# Fitting a minibinder to the helices of a chemotaxis protein

One lysine stands out on this bacterial chemotaxis protein. It sits at the end of a helix, offering a binder both a charged side chain and a backbone hydrogen bond, beside a groove lined with leucines and edged with acidic residues.

Target sequence: MSPDDDKTGDDAPAEFLPASRKLQKKSGGPSGKFSKHKVEAAQSKIDQRAGAFMEQMRLELTKLRTAFRAVEEDHVANAESLAVIAATAREVKGMAGTFGFDLLTQIGDSLYEFAVDLKGLSEKRIKLIGSHIDAMELVIDKRITGDGGPEARELLAAMGIATDKLG

Starting binder sequence: SYDVFLVVQELDPEKGKLKLRLFVLSPGKIVAATAEVDYVEGKTEIEVTVPVPDPDPDDPDAEVVIRLRIPADPEALIFSKYTVPR

The binder lays a β-sheet across the groove. Its Asp3 forms a salt bridge with that lysine, the target's Lys142, while its Gly28 supplies the backbone bond. Its Phe5, Phe23 and Leu25 cover the patch around the target's Leu138 and Leu155. The binder has 86 residues, so any number above 100 belongs to the target.

All structures and binding changes here come from computation, not from the lab. Each candidate carries one or two swaps in the binder and is built from, and compared with, the best design so far.

## The last strand and the loop before it

Q: Is p.Ser26Ala + p.Lys81Arg harmful or helpful to the complex with the target?

A: Helpful, by prediction, and both swaps are kept. On the last strand, Arg81 preserves the lysine's packing against Asp134 and Leu138 and adds a salt bridge to Asp134, despite approaching the like charge of the target's Arg65. Position 26 only grazes the target with either residue. The bridge is a plausible cause, though neither swap is isolated.

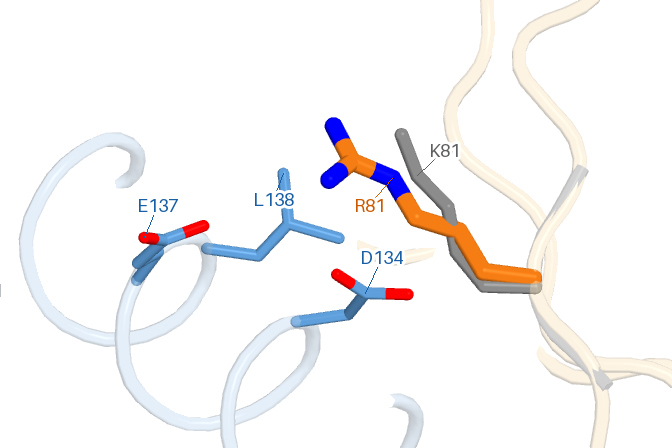
The p.Lys81Arg swap, old side chain in gray and new in orange, with the target's Asp134, Glu137 and Leu138 in blue. The close-ups each come from a single predicted structure, whose polar contacts are dashed; the discussion ignores those that don't recur across predictions.

Q: Is p.Glu75Ala harmful or helpful?

A: Neither, the prediction suggests, so it is not kept. In the best design so far, this loop glutamate has no lasting contact with the target, and alanine makes none either. Removing an unpaired charge apparently costs little.

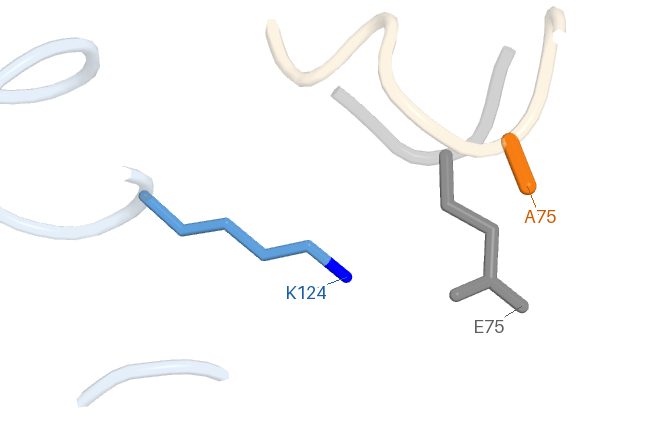
The p.Glu75Ala swap near the target's Lys124.

## The face of the sheet

Q: Would you expect p.Phe23Arg + p.Ala32Leu to destabilise the binder–target complex?

A: Yes, severely, according to the prediction, and the pair is discarded. Phe23 had rested on Glu151, Glu154 and Leu155, with Ala32 on the adjacent strand against Glu151. Now the binder cannot be placed reliably at all. Putting a charge against leucine or crowding a tight spot could each be responsible.

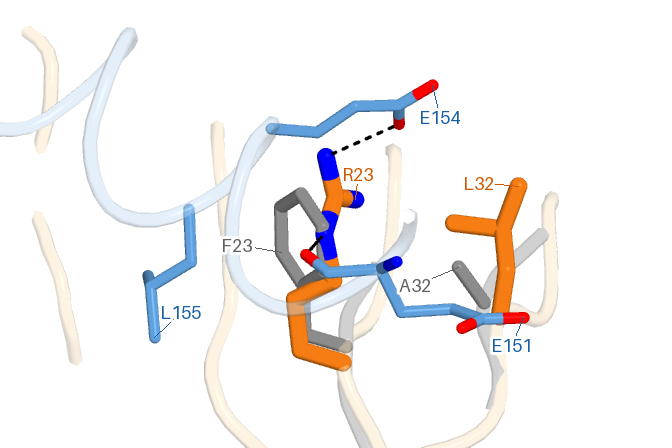
The p.Phe23Arg + p.Ala32Leu swaps with the target's Glu151, Glu154 and Leu155.

Q: Is p.Asp3Val + p.Glu75Asp deleterious to binding of the target?

A: Yes, it is predicted to be deleterious and is dropped. Valine on the first strand still touches Leu138 but cannot form the salt bridge to Lys142. Asp75 merely brushes Lys165, and the binder's Ile78 and Phe79 lose contacts. Since position 75 tolerates alanine, the missing bridge is the likelier cause.

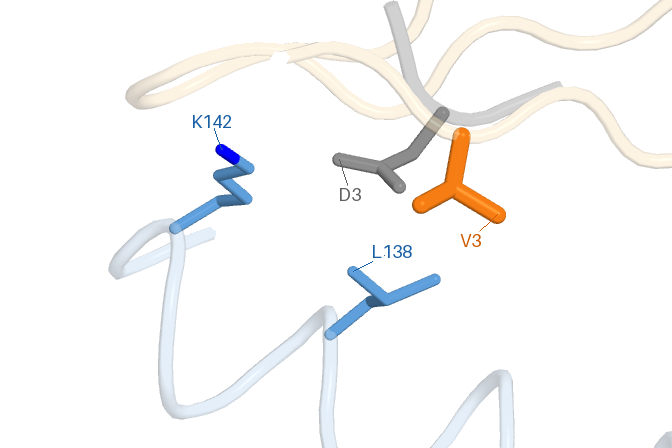
The p.Asp3Val swap beside the target's Leu138 and Lys142.

Q: Is the binding of the binder to the target lower or higher after p.Phe5His?

A: Neither; computed binding is essentially the same, and Phe5 stays. Phenylalanine packs on Asp134, Ala135 and Leu138. Histidine keeps Ala135, reaches Leu155 and hydrogen-bonds to Ser131, while the binder's Arg81 loses its bridge. A polar ring may suit this partly polar spot about as well as a nonpolar one.

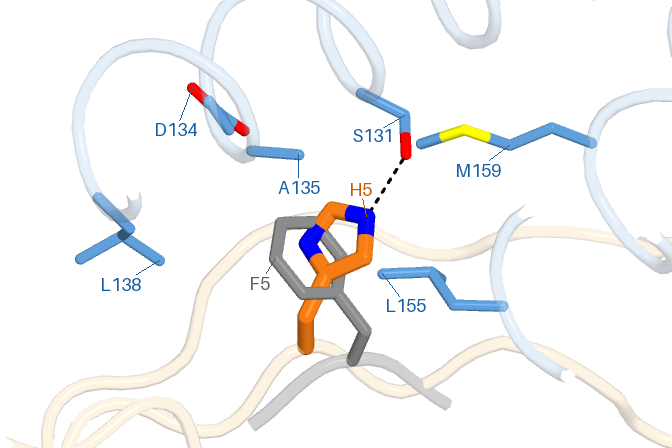
The p.Phe5His swap among the target's Ser131, Asp134, Ala135, Leu138 and Leu155.

Q: Could p.Phe23Leu + p.Val31Ala strengthen the binder's hold on the target?

A: No, it is expected to reduce binding and is set aside. Leu23 still meets Glu154 and Leu155, but both it and Ala32 lose their packing on Glu151. Position 31 hardly reaches the target either way. The broad ring may cover this helix better, although trimming Val31 could also weaken its strand.

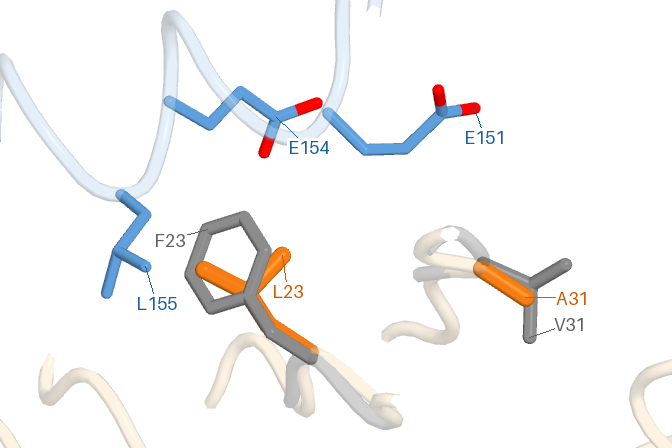
The p.Phe23Leu + p.Val31Ala swaps with the target's Glu151, Glu154 and Leu155.

## The loops and their flanking strands

Q: Is p.Ala26Lys + p.Leu77Lys harmful or helpful to the complex?

A: Neither; it is modelled as roughly neutral and is not adopted. Lys26 skims Lys142 and Ile144 as alanine did. In the long loop, Leu77 had only grazed Lys127, whereas Lys77 leans on Ile161 and its neighbour Ile78 leaves Ala162. One peripheral contact seems to replace another.

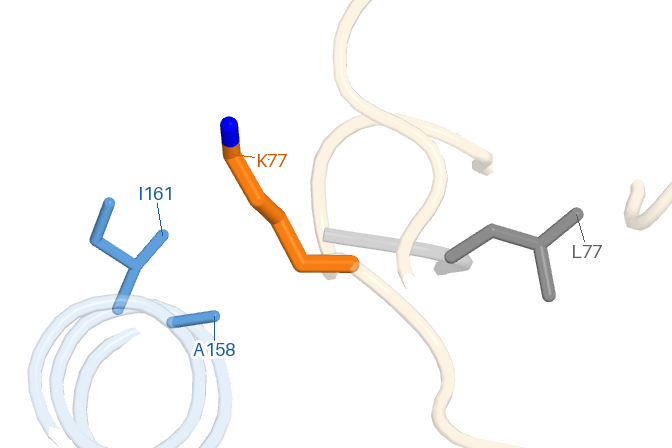
The p.Leu77Lys swap near the target's Ala158 and Ile161, with the old binder laid onto the new pose.

Q: Is p.Pro27Ile + p.Ser80Gly harmful or helpful?

A: Helpful, the prediction suggests, and this becomes the best design so far. Proline in the hairpin turn had been making only slight contact with Lys142; isoleucine packs against it, as suits a lysine's long hydrocarbon stem. Position 80 still just brushes Ser131. The binder's Phe5 gains Ser131 and Leu155, while Phe79 loses its backbone bond to Ser131. Either swap could contribute.

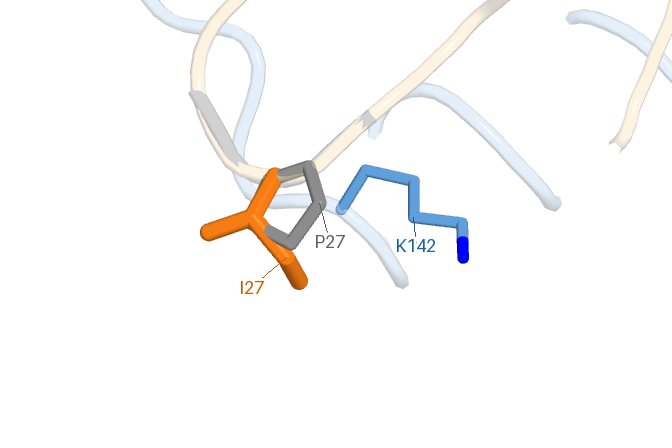
The p.Pro27Ile swap beside the target's Lys142.

Q: Would you expect p.Ala32Leu to destabilise the complex?

A: Yes, the modelled complex is greatly destabilised, so Ala32 stays. Leucine keeps the contact with Glu151 and adds Glu154, and the binder's Phe79 gains contacts too. Those additions do not explain the decline; perhaps the bulkier side chain keeps the sheet from seating well. This swap alone could account for much of the earlier result with p.Phe23Arg.

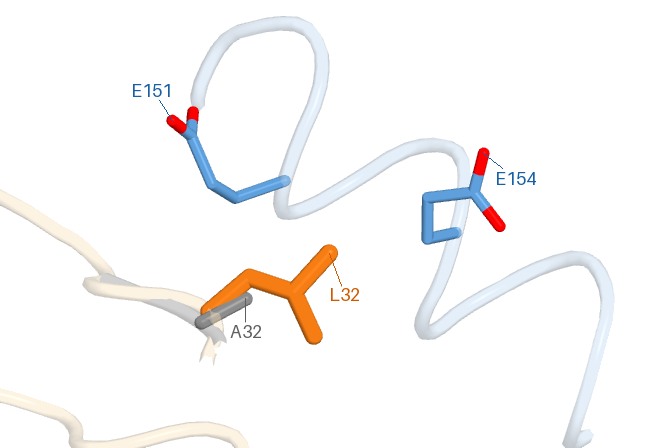
The p.Ala32Leu swap against the target's Glu151 and Glu154.

Q: Is p.Lys29Glu + p.Arg81Ala deleterious to binding?

A: Yes, strongly so in the prediction, and neither swap is kept. Ala81 touches Asp134 but no longer reaches Leu138, and it offers the aspartate no opposite charge. Position 29 stays at the fringe of Ile144. Losing the long basic side chain is a reasonable explanation, though the charge reversal at 29 may matter too.

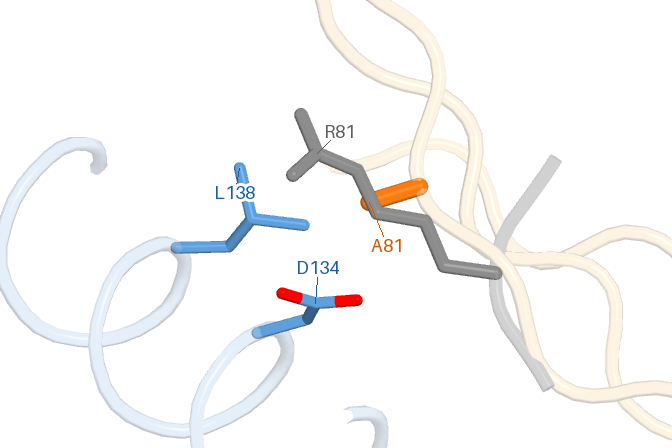
The p.Arg81Ala swap with the target's Asp134 and Leu138.

Q: Is binding lower or higher after p.Ala26Ile + p.Tyr82His?

A: Much lower, as computed, and the candidate is discarded. Ile26 remains on the margin of Lys142 and Ile144, while His82 gives up the tyrosine's faint touch on Lys127. Such small contact changes leave the drop unexplained; an effect on the binder's own fold is possible.

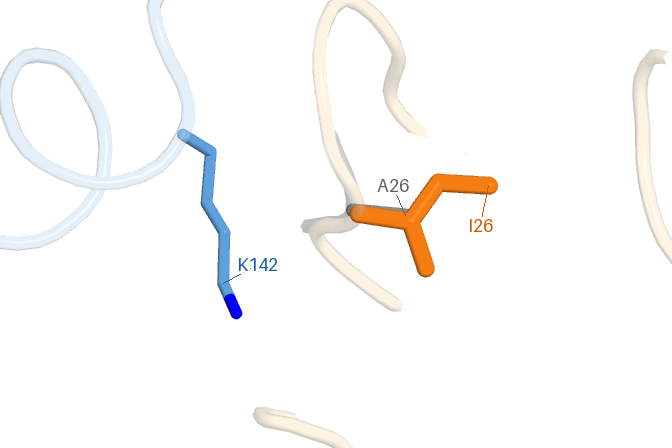
The p.Ala26Ile swap near the target's Lys142.

## The groove and its surroundings

Q: Could p.Leu25Met boost the binder's affinity for the target?

A: No, predicted affinity falls, and Leu25 stays. Both side chains reach from the second strand to Leu138 and Ile144, but with methionine the binder's Arg81 slips off Leu138. Compact, branched leucine probably fits this hydrophobic spot better than a longer, more flexible chain.

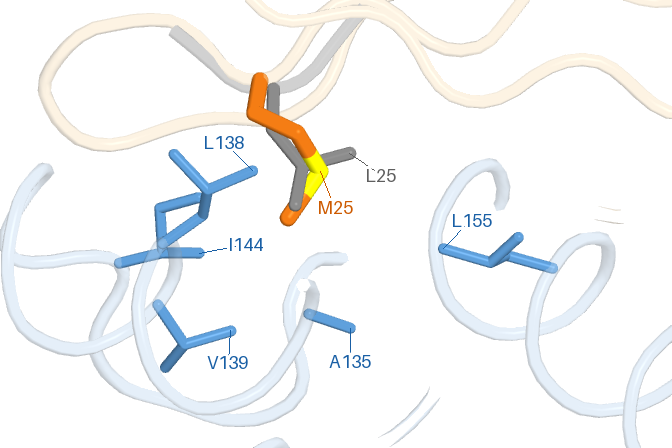
The p.Leu25Met swap among the target's Ala135, Leu138, Val139, Ile144 and Leu155.

Q: Is p.Val65Glu harmful or helpful to the complex?

A: Helpful in the model, and it is carried forward. Neither valine nor glutamate at this site on the binder's fifth strand makes lasting contact with the target, and the binder's Phe5 actually loses its packing on Asp134. The contacts do not explain the gain.

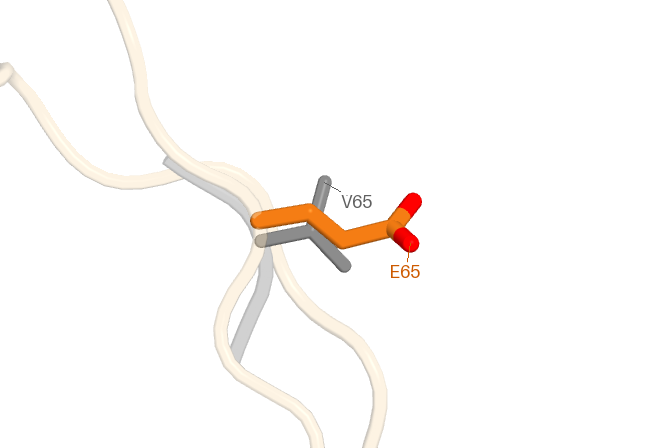
The p.Val65Glu swap, with no target residue close enough to be drawn.

Q: Is p.Phe5Met + p.Leu77Ser harmful or helpful?

A: Neither, the prediction suggests, so nothing changes. Met5 holds Ser131 and Ala135 but lets go of Leu155 and Met159. Leu77 by now packs on Ala162 and Lys165, whereas serine only brushes Ala162. The binder's Arg81 gains a backbone hydrogen bond with Asp134, which may compensate. Both positions again appear forgiving.

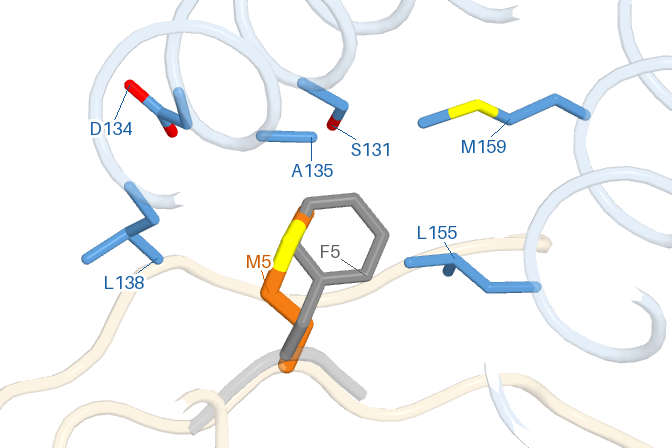
The p.Phe5Met swap among the target's Ser131, Ala135, Leu155 and Met159.

Q: Would you expect p.Leu77Ile + p.Arg81Lys to destabilise the complex?

A: Yes, it is predicted to be less stable and is not kept. Ile77 loses the leucine's contacts with Ala162 and Lys165. Lys81 packs on Asp134 and Leu138 as arginine does, but the binder's Glu75 loses a salt bridge to Lys124. Given the earlier tolerance at 77, a preference for arginine at 81 is plausible, though unproven.

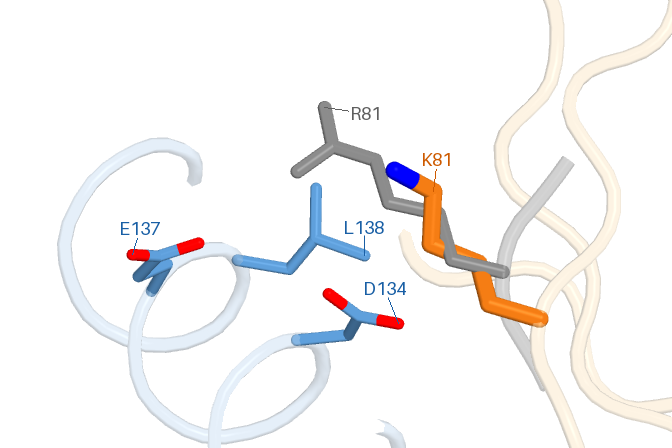
The p.Arg81Lys swap with the target's Asp134, Glu137 and Leu138.

## The hairpin and the ends of the site

Q: Is p.Ile27Asp + p.Ile30His deleterious to binding?

A: Yes, severely in the prediction, and both isoleucines stay. Ile27 had lain against Lys142, and Ile30 against Ile144, Glu151 and Ala152. With polar replacements, no dependable binding arrangement emerges. Aspartate might seem a natural partner for lysine, but this corner probably relies on nonpolar packing at one or both positions.

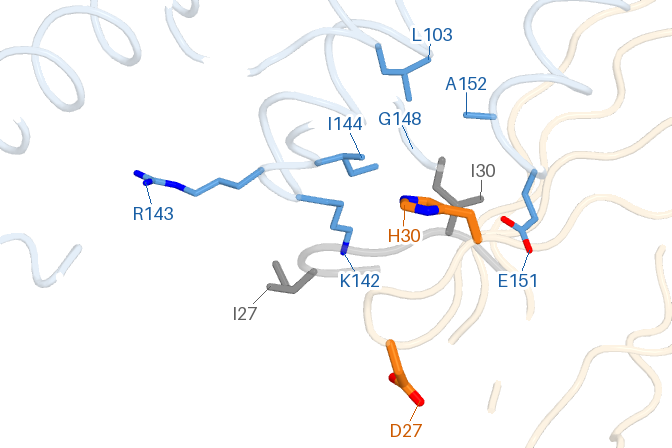
The p.Ile27Asp + p.Ile30His swaps near the target's Lys142, Ile144, Glu151 and Ala152.

Q: Is binding lower or higher after p.Arg21Ser + p.Ile78Ser?

A: Predicted binding is far lower, and the pair is dropped. Arg21 on the second strand had bridged to Glu154, and Ile78 in the long loop had packed on Met159 and Ala162. Neither short serine holds a contact, and the binder's Leu77 also comes away. A charge pair and hydrophobic packing vanish together, so their shares are unknown.

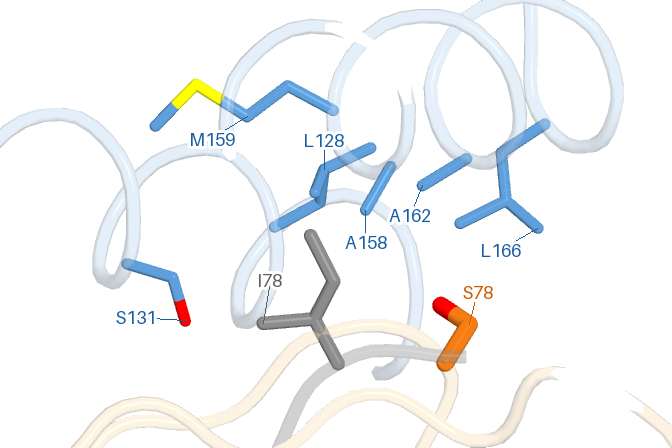
The p.Ile78Ser swap near the target's Ala158, Met159 and Ala162.

Q: Could p.Ala26Gly strengthen binding?

A: No, binding is expected to stay level, and Ala26 remains. Glycine skirts Lys142 and Ile144 just as alanine does, so the methyl group seems to add little to the interface.

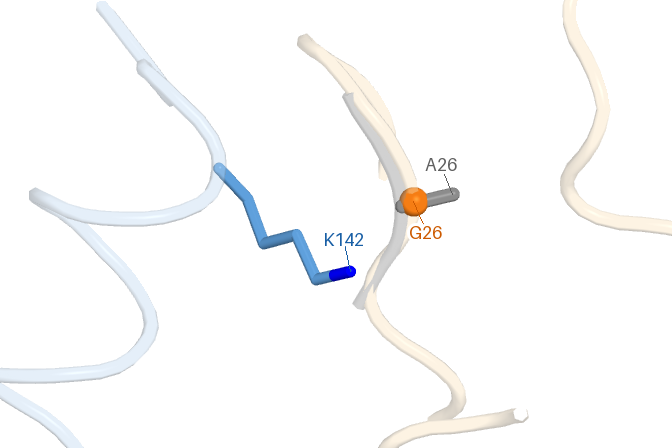
The p.Ala26Gly swap near the target's Lys142.

## The whole interface

The best design overall carries p.Ser26Ala + p.Pro27Ile + p.Val65Glu + p.Ser80Gly + p.Lys81Arg. It is predicted to bind far better than the starting design, with a confidently modelled interface.

Final binder sequence: SYDVFLVVQELDPEKGKLKLRLFVLAIGKIVAATAEVDYVEGKTEIEVTVPVPDPDPDDPDAEVEIRLRIPADPEALIFGRYTVPR

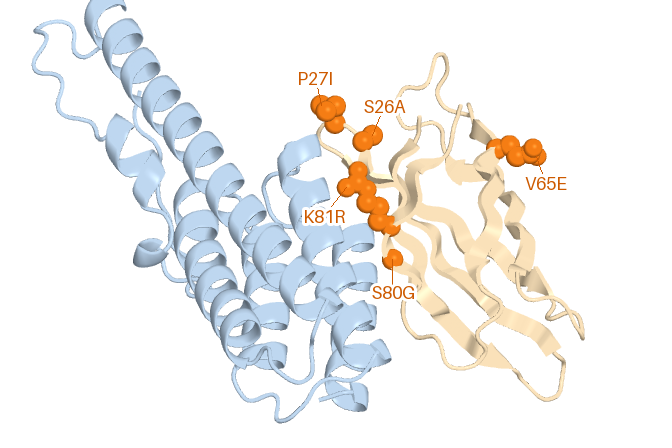
The final complex, with the target in pale blue, the binder in pale orange and side chains that differ from the start as orange spheres.

The predictions favor a hydrophobic face across the target's helices: leucine at binder position 25 against Leu138 and Ile144, phenylalanine at 23 over Leu155, and isoleucines at 30 near Ala152 and at 78 against Met159. They also favor surrounding the target's Lys142 with the charge of Asp3, the nonpolar side chain of Ile27 and the backbone of Gly28. At the acidic edges, they lean toward arginines at 21 and 81, facing Glu154 and Asp134. Many of these preferences rest on paired swaps and remain tentative.

The clearest single-swap warnings are against enlarging Ala32 to leucine beside Glu151 and replacing Leu25 with methionine. The predictions also discourage polar replacements for the interface isoleucines and shortening the arginines. Binder positions 5, 26, 75 and 77 allow some variety, while glutamate at 65 is favored without any steady contact with the target.